Target, type II secretion system protein E from Lactobacillaceae: MMISKAIDSKAIEYLKKFIIVPDVNRKLTEDEWFDLQDQVMDLCTQHVMNQDSDANYLNDIADKLNLYY

Starting design, a 90-residue minibinder: MIYEIDVFLGEDEDPEFLRRILLRMVEKARAKILVLEIVMEPPGGPPDDGRYVRLILEDPSEELLDVIVKYIQMLKNARYRIVEREPEAQ

Co-folded model of the target and the binder:
């Protein structure tokens, strides 16, 4: 699964502020995909618990990544 | 004090995603989880509330409860119920 198929370039650039994002046009292995989902979910959770203003945006990104395997 | 939080999801919402987020929130808060499960068919038959995620916590902080409720309220089609009760003293 490619990251660019799941989320748009704005979301990709936003995630890059916080985590290392693999090449978005490379097909990730199943393990790499689960690791990305896990990192984004953890990032979302951190922002939710801190009541950061971007929590809803990160939740949307995490949810979109969860739709794709 | 025991808190039961039941989150009722719309048809479009993934209960496993919600379960994973709730688990992470509770772990980060270091709260004691008694139950965290997805209920597909409520025992004893209807009410026809559909699927829900059940989270039961022992002595959660008020801050944690507030954050959980605010997260659930971010979900457009979710409904929730909170029940508080005394732990069994024995």
């Amino acid at each position: 699964m490619m990251i660019s198929k799941a989320i748009d370039s704005k979301a990709i650039e936003y995630l890059k502020k916080f985590i290392i994002v693999p090449d978005v046009n490379r097909k990730l292995t199943e393990d790499e995909w689960f690791d990305l989902q896990d990192q984004v979910m953890d990032l979302c959770t951190q922002h939710v618990m801190n009541q950061d203003s971007d929590a809803n945006y990160l939740n949307d990104i995490a949810d979109k990544l969860n739709l794709y395997y | 004090m025991i808190y039961e939080i039941d989150v009722f999801l719309g048809e479009d919402e993934d209960p496993e995603f919600l379960r994973r987020i709730l688990l992470r929130m509770v772990e980060k808060a270091r709260a004691k989880i008694l139950v965290l499960e997805i209920v597909m068919e409520p025992p004893g038959g209807p009410p026809d509330d559909g699927r829900y995620v059940r989270l039961i916590l022992e002595d959660p902080s008020e801050e944690l409860l507030d954050v959980i409720v605010k997260y659930i309220q971010m979900l457009k089609n979710a409904r929730y119920r909170i029940v508080e009760r005394e732990p069994e003293a024995q």

The site on the target is largely helical. It offers hydrophobic side chains at Met41, Val48 and Met49, acidic ones at Asp38, Asp42 and Asp63, and amides at Gln51, Asn59 and Asn66. The binder faces it with two helices: the first carries Phe17, Arg20, Ile21, Arg24, Met25 and Lys28, and the second Val67, Lys70, Tyr71 and Met74.

All structures and effects on binding described here are computed, with none measured in the laboratory. Each trial makes substitutions in the incumbent, the best design so far, and is judged against it.

## Trial 1

What does F17M + M74Q do to the starting design?

The modelled interaction gets much weaker, and no reliable pose emerges. The binder's Phe17 had rested against the target's Met41, Ala62, Asp63 and Asn66, and its Met74 against Ala55, Asn56 and Asn59. Trading a rigid ring for a flexible chain, and a greasy side chain for an amide, could loosen either patch.

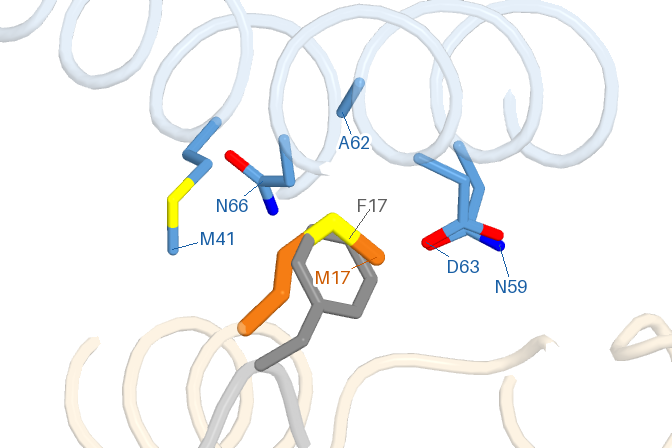
F17M beside the target's Met41, Ala62, Asp63 and Asn66, with the old side chain gray, the new one orange and target residues blue. These views use one predicted model apiece and draw its polar contacts as dashes; the text counts only contacts that most of the models share.

## Trial 2

How does the design respond to D14E + F17H?

With a weaker modelled interaction, and an uncertain placement. Asp14, in a binder loop, only grazed the target's Asn66, so the change at position 17 is the likelier cause. Histidine keeps a ring but is smaller and more polar, perhaps a poor match for the target's Met41 and Ala62.

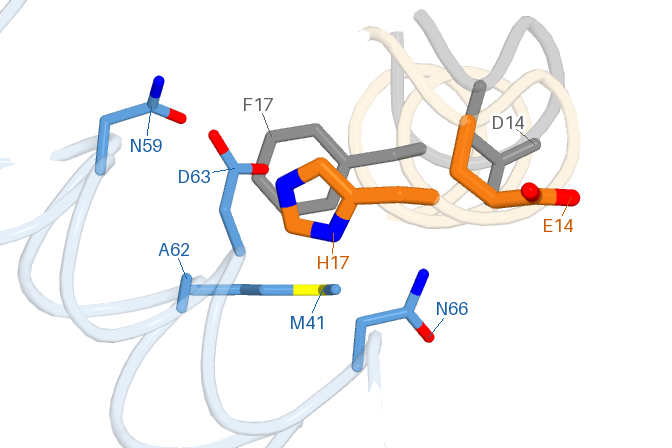
F17H and D14E near the target's Met41, Asn59, Ala62, Asp63 and Asn66.

## Trial 3

What follows from R24E + K70L?

A much weaker modelled interaction, without a dependable pose. The binder's Arg24 formed salt bridges with the target's Asp38 and Asp42 while lying against Met41 and Thr45. Glutamate would probably be repelled there. Leucine at 70 also cannot supply the hydrogen bond that lysine gave the target's Gln51.

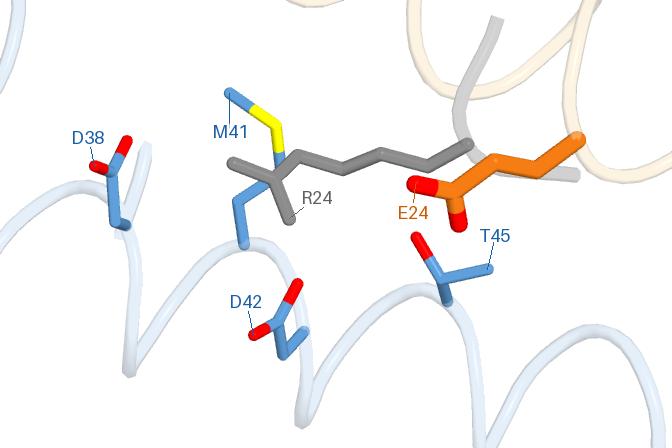
R24E with the target's Asp38, Met41, Asp42 and Thr45.

## Trial 4

How does E13N + V67I compare with the incumbent?

The modelled interaction gets stronger, and both substitutions are carried forward. On the binder's second helix, Ile67 keeps valine's contacts with the target's Val48 and Met49 and also reaches Gln51. Position 13, in a loop, has no lasting contact before or after. Fuller hydrophobic packing is a plausible explanation, though neither change is tested alone.

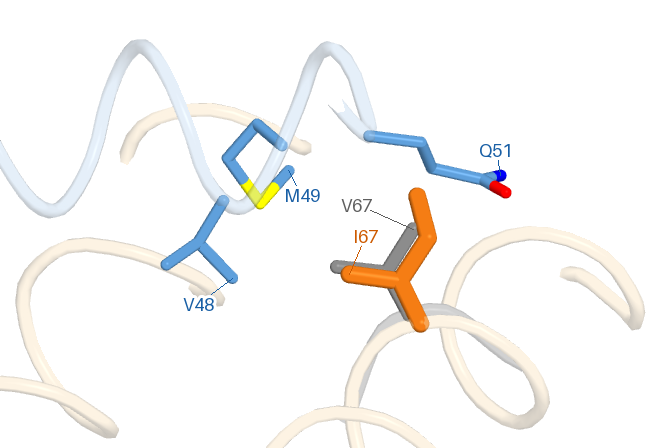
V67I with the target's Val48, Met49 and Gln51.

## Trial 5

What is the effect of F17L + K28R?

This pair weakens the modelled interaction. In the incumbent, Phe17 also touches the target's Asn59; leucine loses that contact while retaining Met41, Ala62, Asp63 and Asn66. The binder's Arg28 preserves lysine's salt bridge to Asp42 and its contact with Met49, but leaves Thr45. Both conservative changes thus give up some packing, which may explain the decline.

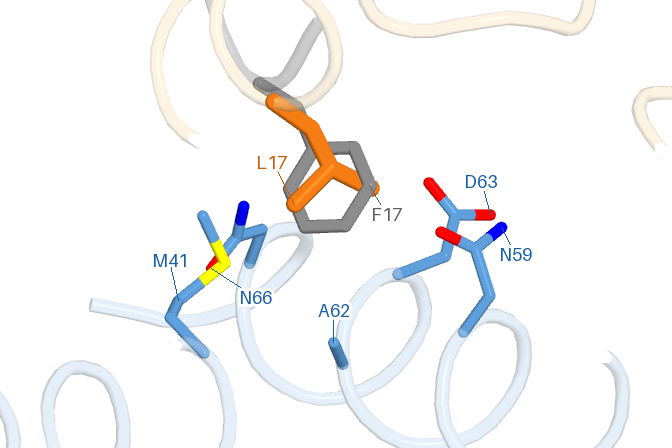
F17L with the target's Met41, Asn59, Ala62, Asp63 and Asn66.

## Trial 6

Where does D14E + M25A leave the design?

With a far weaker modelled interaction and no trustworthy pose. The binder's Met25 lay across the target's Thr45, Val48 and Met49, and alanine would probably leave a hollow over this mostly hydrophobic patch. Asp14 donates or accepts a hydrogen bond with the target's Asn66 in the incumbent, which the longer glutamate might disturb.

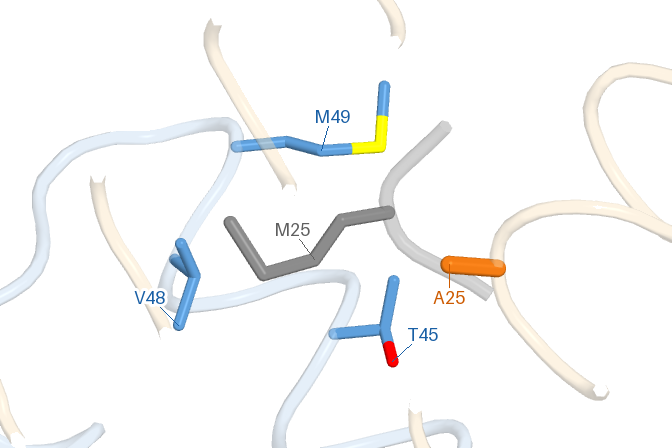
M25A with the target's Thr45, Val48 and Met49.

## Trial 7

What happens with F17L + K28L?

The modelled interaction weakens sharply, and the binder cannot be placed with confidence. This variant differs from that of trial 5 only at position 28, so alongside Leu17, leucine serves worse there than arginine. Lys28 reached the target's Asp42, Thr45 and Met49. A short, wholly nonpolar side chain may be unable to span that surface or engage its polar groups.

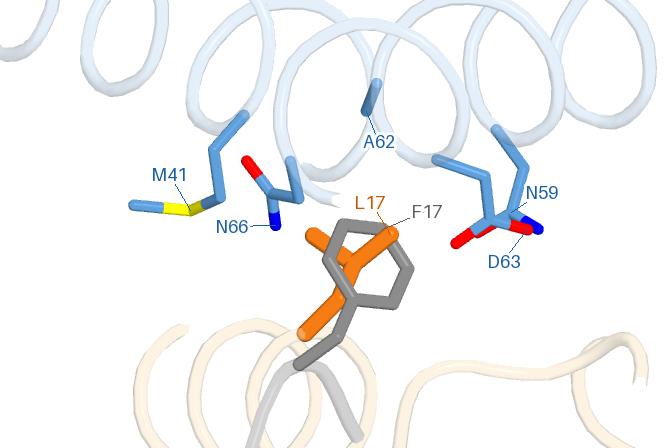
F17L near the target's Met41, Asn59, Ala62, Asp63 and Asn66.

## Trial 8

How does K28S + Y71N fare?

Its modelled interaction is much weaker, with no settled pose. Serine is too short to reproduce Lys28's contacts with the target's Asp42, Thr45 and Met49. On the second helix, Tyr71 pressed against the target's Val48 and Asn59 and hydrogen-bonded to the latter. Asparagine is polar too, but probably lacks the necessary reach and bulk.

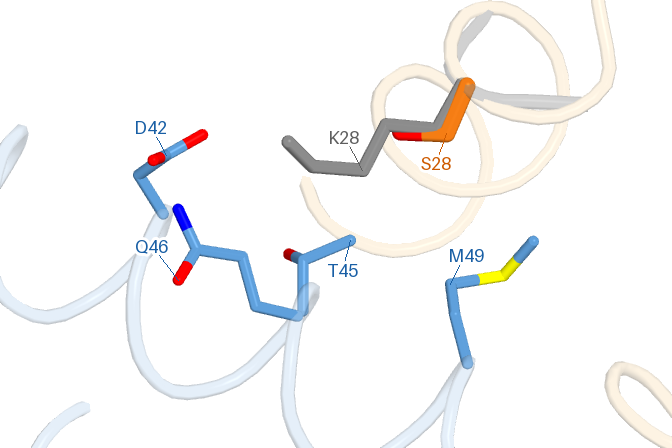
K28S, laid onto the incumbent's pose, with the target's Asp42, Thr45, Gln46 and Met49.

## Trial 9

What does I21F + L64A bring?

A large weakening of the modelled interaction, leaving the pose unresolved. The binder's Ile21 sat against the target's Met41, where a broad, rigid ring may not fit. Leu64 only brushed the target's Met49, but shrinking it could disturb the packing of the binder's own helices.

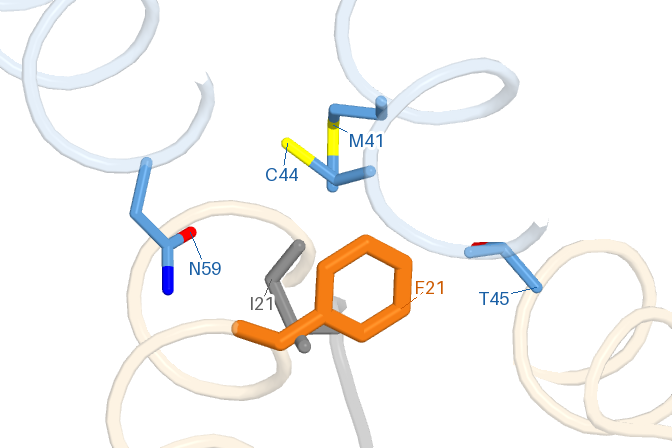
I21F with the target's Met41, Cys44, Thr45 and Asn59.

## Trial 10

Which way does R20A + Y71V move the design?

Toward a much weaker modelled interaction, with no reliable placement. Alanine removes the long chain that Arg20 laid against the target's Met41. Valine at binder position 71 stays hydrophobic, yet has neither tyrosine's ring to cover the target's Val48 nor its hydroxyl to bond with Asn59. Either loss could contribute.

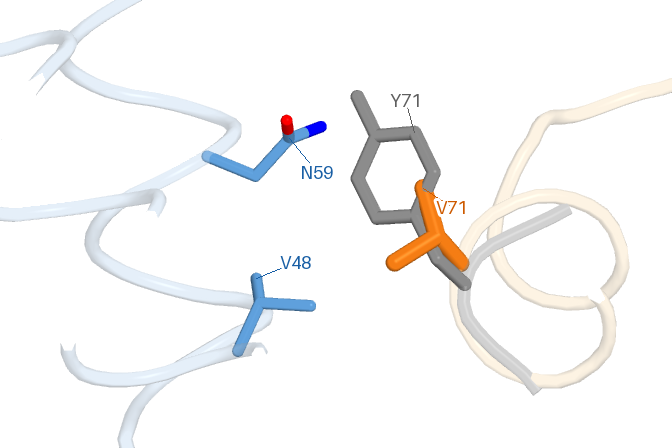
Y71V, laid onto the incumbent's pose, with the target's Val48 and Asn59.

## Trial 11

What comes of K28Y + Q73H?

The modelled interaction strengthens, making this the new incumbent. The binder's Tyr28 gives up the salt bridge to Asp42 and the contact with Thr45, but keeps Met49, meets Gln46 and hydrogen-bonds to Asn50. Position 73 has no persistent target contact in either form. Position 28 evidently needs no charge, and a long side chain with a polar tip may be what suits it.

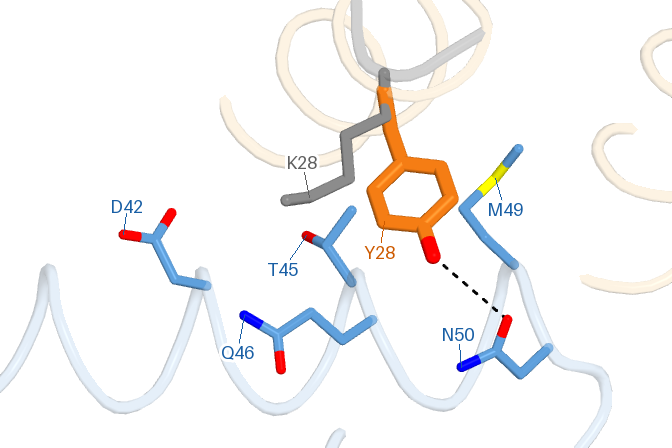
K28Y with the target's Asp42, Thr45, Gln46, Met49 and Asn50.

## Trial 12

How does E4R + Y71F affect the interface?

The modelled interaction becomes far weaker, and the pose is uncertain. Phenylalanine retains the ring of the binder's Tyr71 but lacks the hydroxyl for bonding to the target's Asn59. Glu4, on a binder strand, had no steady contact with the target, although reversing its charge could act indirectly.

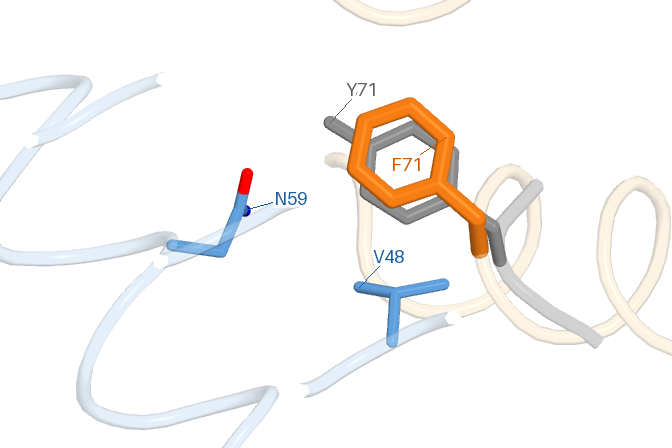
Y71F with the target's Val48 and Asn59.

## Trial 13

And what about Y71F + N77G?

Again the modelled interaction is much weaker, with no dependable pose. Asn77 lies in a binder loop and made no lasting target contact. Y71F has now fared badly with two different partners, neither engaged with the target. That suggests the hydrogen bond to the target's Asn59 matters, though Y71F is never tested alone.

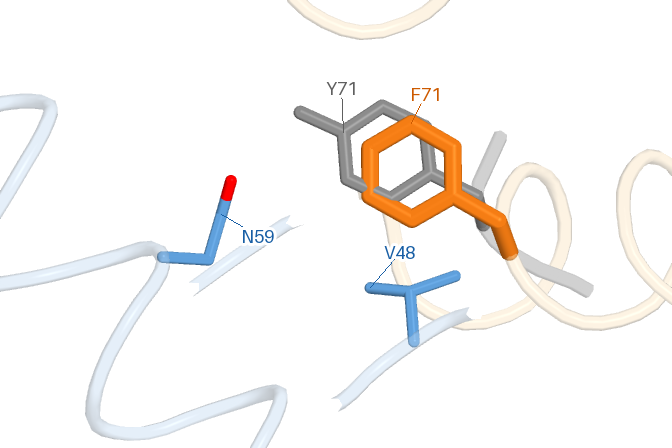
Y71F beside the target's Val48 and Asn59.

## Trial 14

What results from I21M + R24Y?

A much stronger modelled interaction, and both substitutions join the incumbent. The binder's Met21 keeps the contact with the target's Met41 and extends to Cys44, perhaps because a flexible chain can follow the surface. Tyr24 replaces arginine's salt bridges with a hydrogen bond to Asp38 and lies against Met41, Asp42 and Thr45. A neutral hydrogen-bonding ring appears to suit this acidic patch, but the credit cannot be divided.

Elsewhere, the binder's Tyr28 gains contact with Thr45, while Arg20 leaves Met41 and Ile67 leaves Gln51. Its Asp14 also comes close to the like-charged Asp63 of the target.

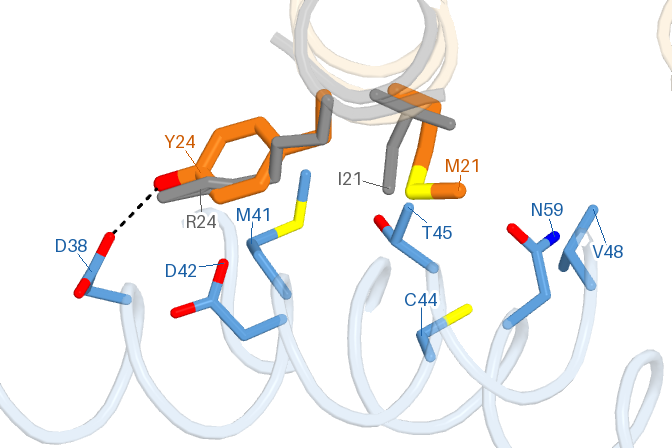
R24Y and I21M with the target's Asp38, Met41, Asp42, Cys44 and Thr45.

## Trial 15

What does F17I + A29V change?

It greatly weakens the modelled interaction, and no convincing pose remains. Isoleucine branches near the backbone and probably cannot cover the surface that Phe17 spanned, from the target's Met41 to Asn66. The binder's Ala29 made only glancing contact with the target's Met49, and valine might crowd that spot or strain the helix.

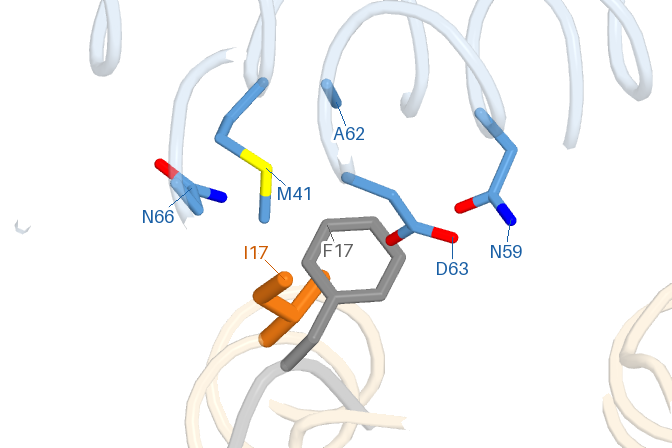
F17I with the target's Met41, Asn59, Ala62, Asp63 and Asn66.

## Trial 16

How does F17H + Y71E turn out?

The modelled interaction is far weaker, with the binder's position unresolved. Both replaced rings touched the target's Asn59. Histidine makes binder position 17 more polar, while glutamate at 71 would put a charge beside the target's hydrophobic Val48. Both changes plausibly erode the packing.

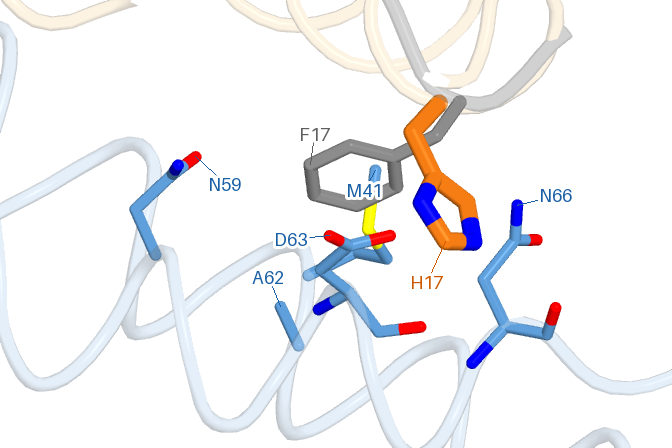
F17H, laid onto the incumbent's pose, with the target's Met41, Asn59, Ala62, Asp63 and Asn66.

## What the target wants

The best design comes from trial 14 and carries E13N + I21M + R24Y + K28Y + V67I + Q73H. Its modelled interaction is much stronger than the starting design's, and its interface is predicted with confidence.

Final sequence: MIYEIDVFLGEDNDPEFLRRMLLYMVEYARAKILVLEIVMEPPGGPPDDGRYVRLILEDPSEELLDIIVKYIHMLKNARYRIVEREPEAQ

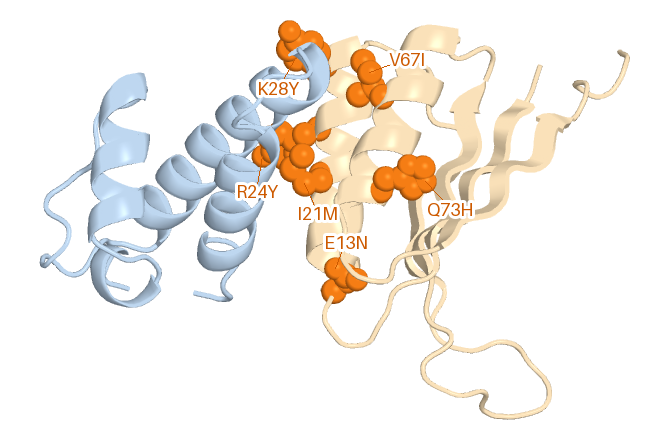
The final complex, with the target pale blue, the binder pale orange and side chains that differ from the start as orange spheres.

The predictions favor a hydrophobic center on the binder: flexible Met21 against the target's Met41 and Cys44, Met25 over Val48 and Met49, and Ile67 against Met49. Around it they favor aromatic rings. Phe17 covers Met41 and the surface from Asn59 to Asn66, Tyr24 bonds to Asp38, Tyr28 lies along Thr45, Gln46 and Met49, and Tyr71 touches Val48 while bonding to Asn59. At the margins, the binder's Arg20 and Lys70 hydrogen-bond to the target's Asn66 and Gln51, and its Met74 rests on Asn56 and Asn59.

Although the site is acidic, the predictions do not require salt bridges. They disfavor replacing the binder's Phe17 or Tyr71, even conservatively, and placing phenylalanine at 21, an acid at 24, alanine at 25, or serine or leucine at 28. Because substitutions always come in pairs, each of these preferences remains an inference.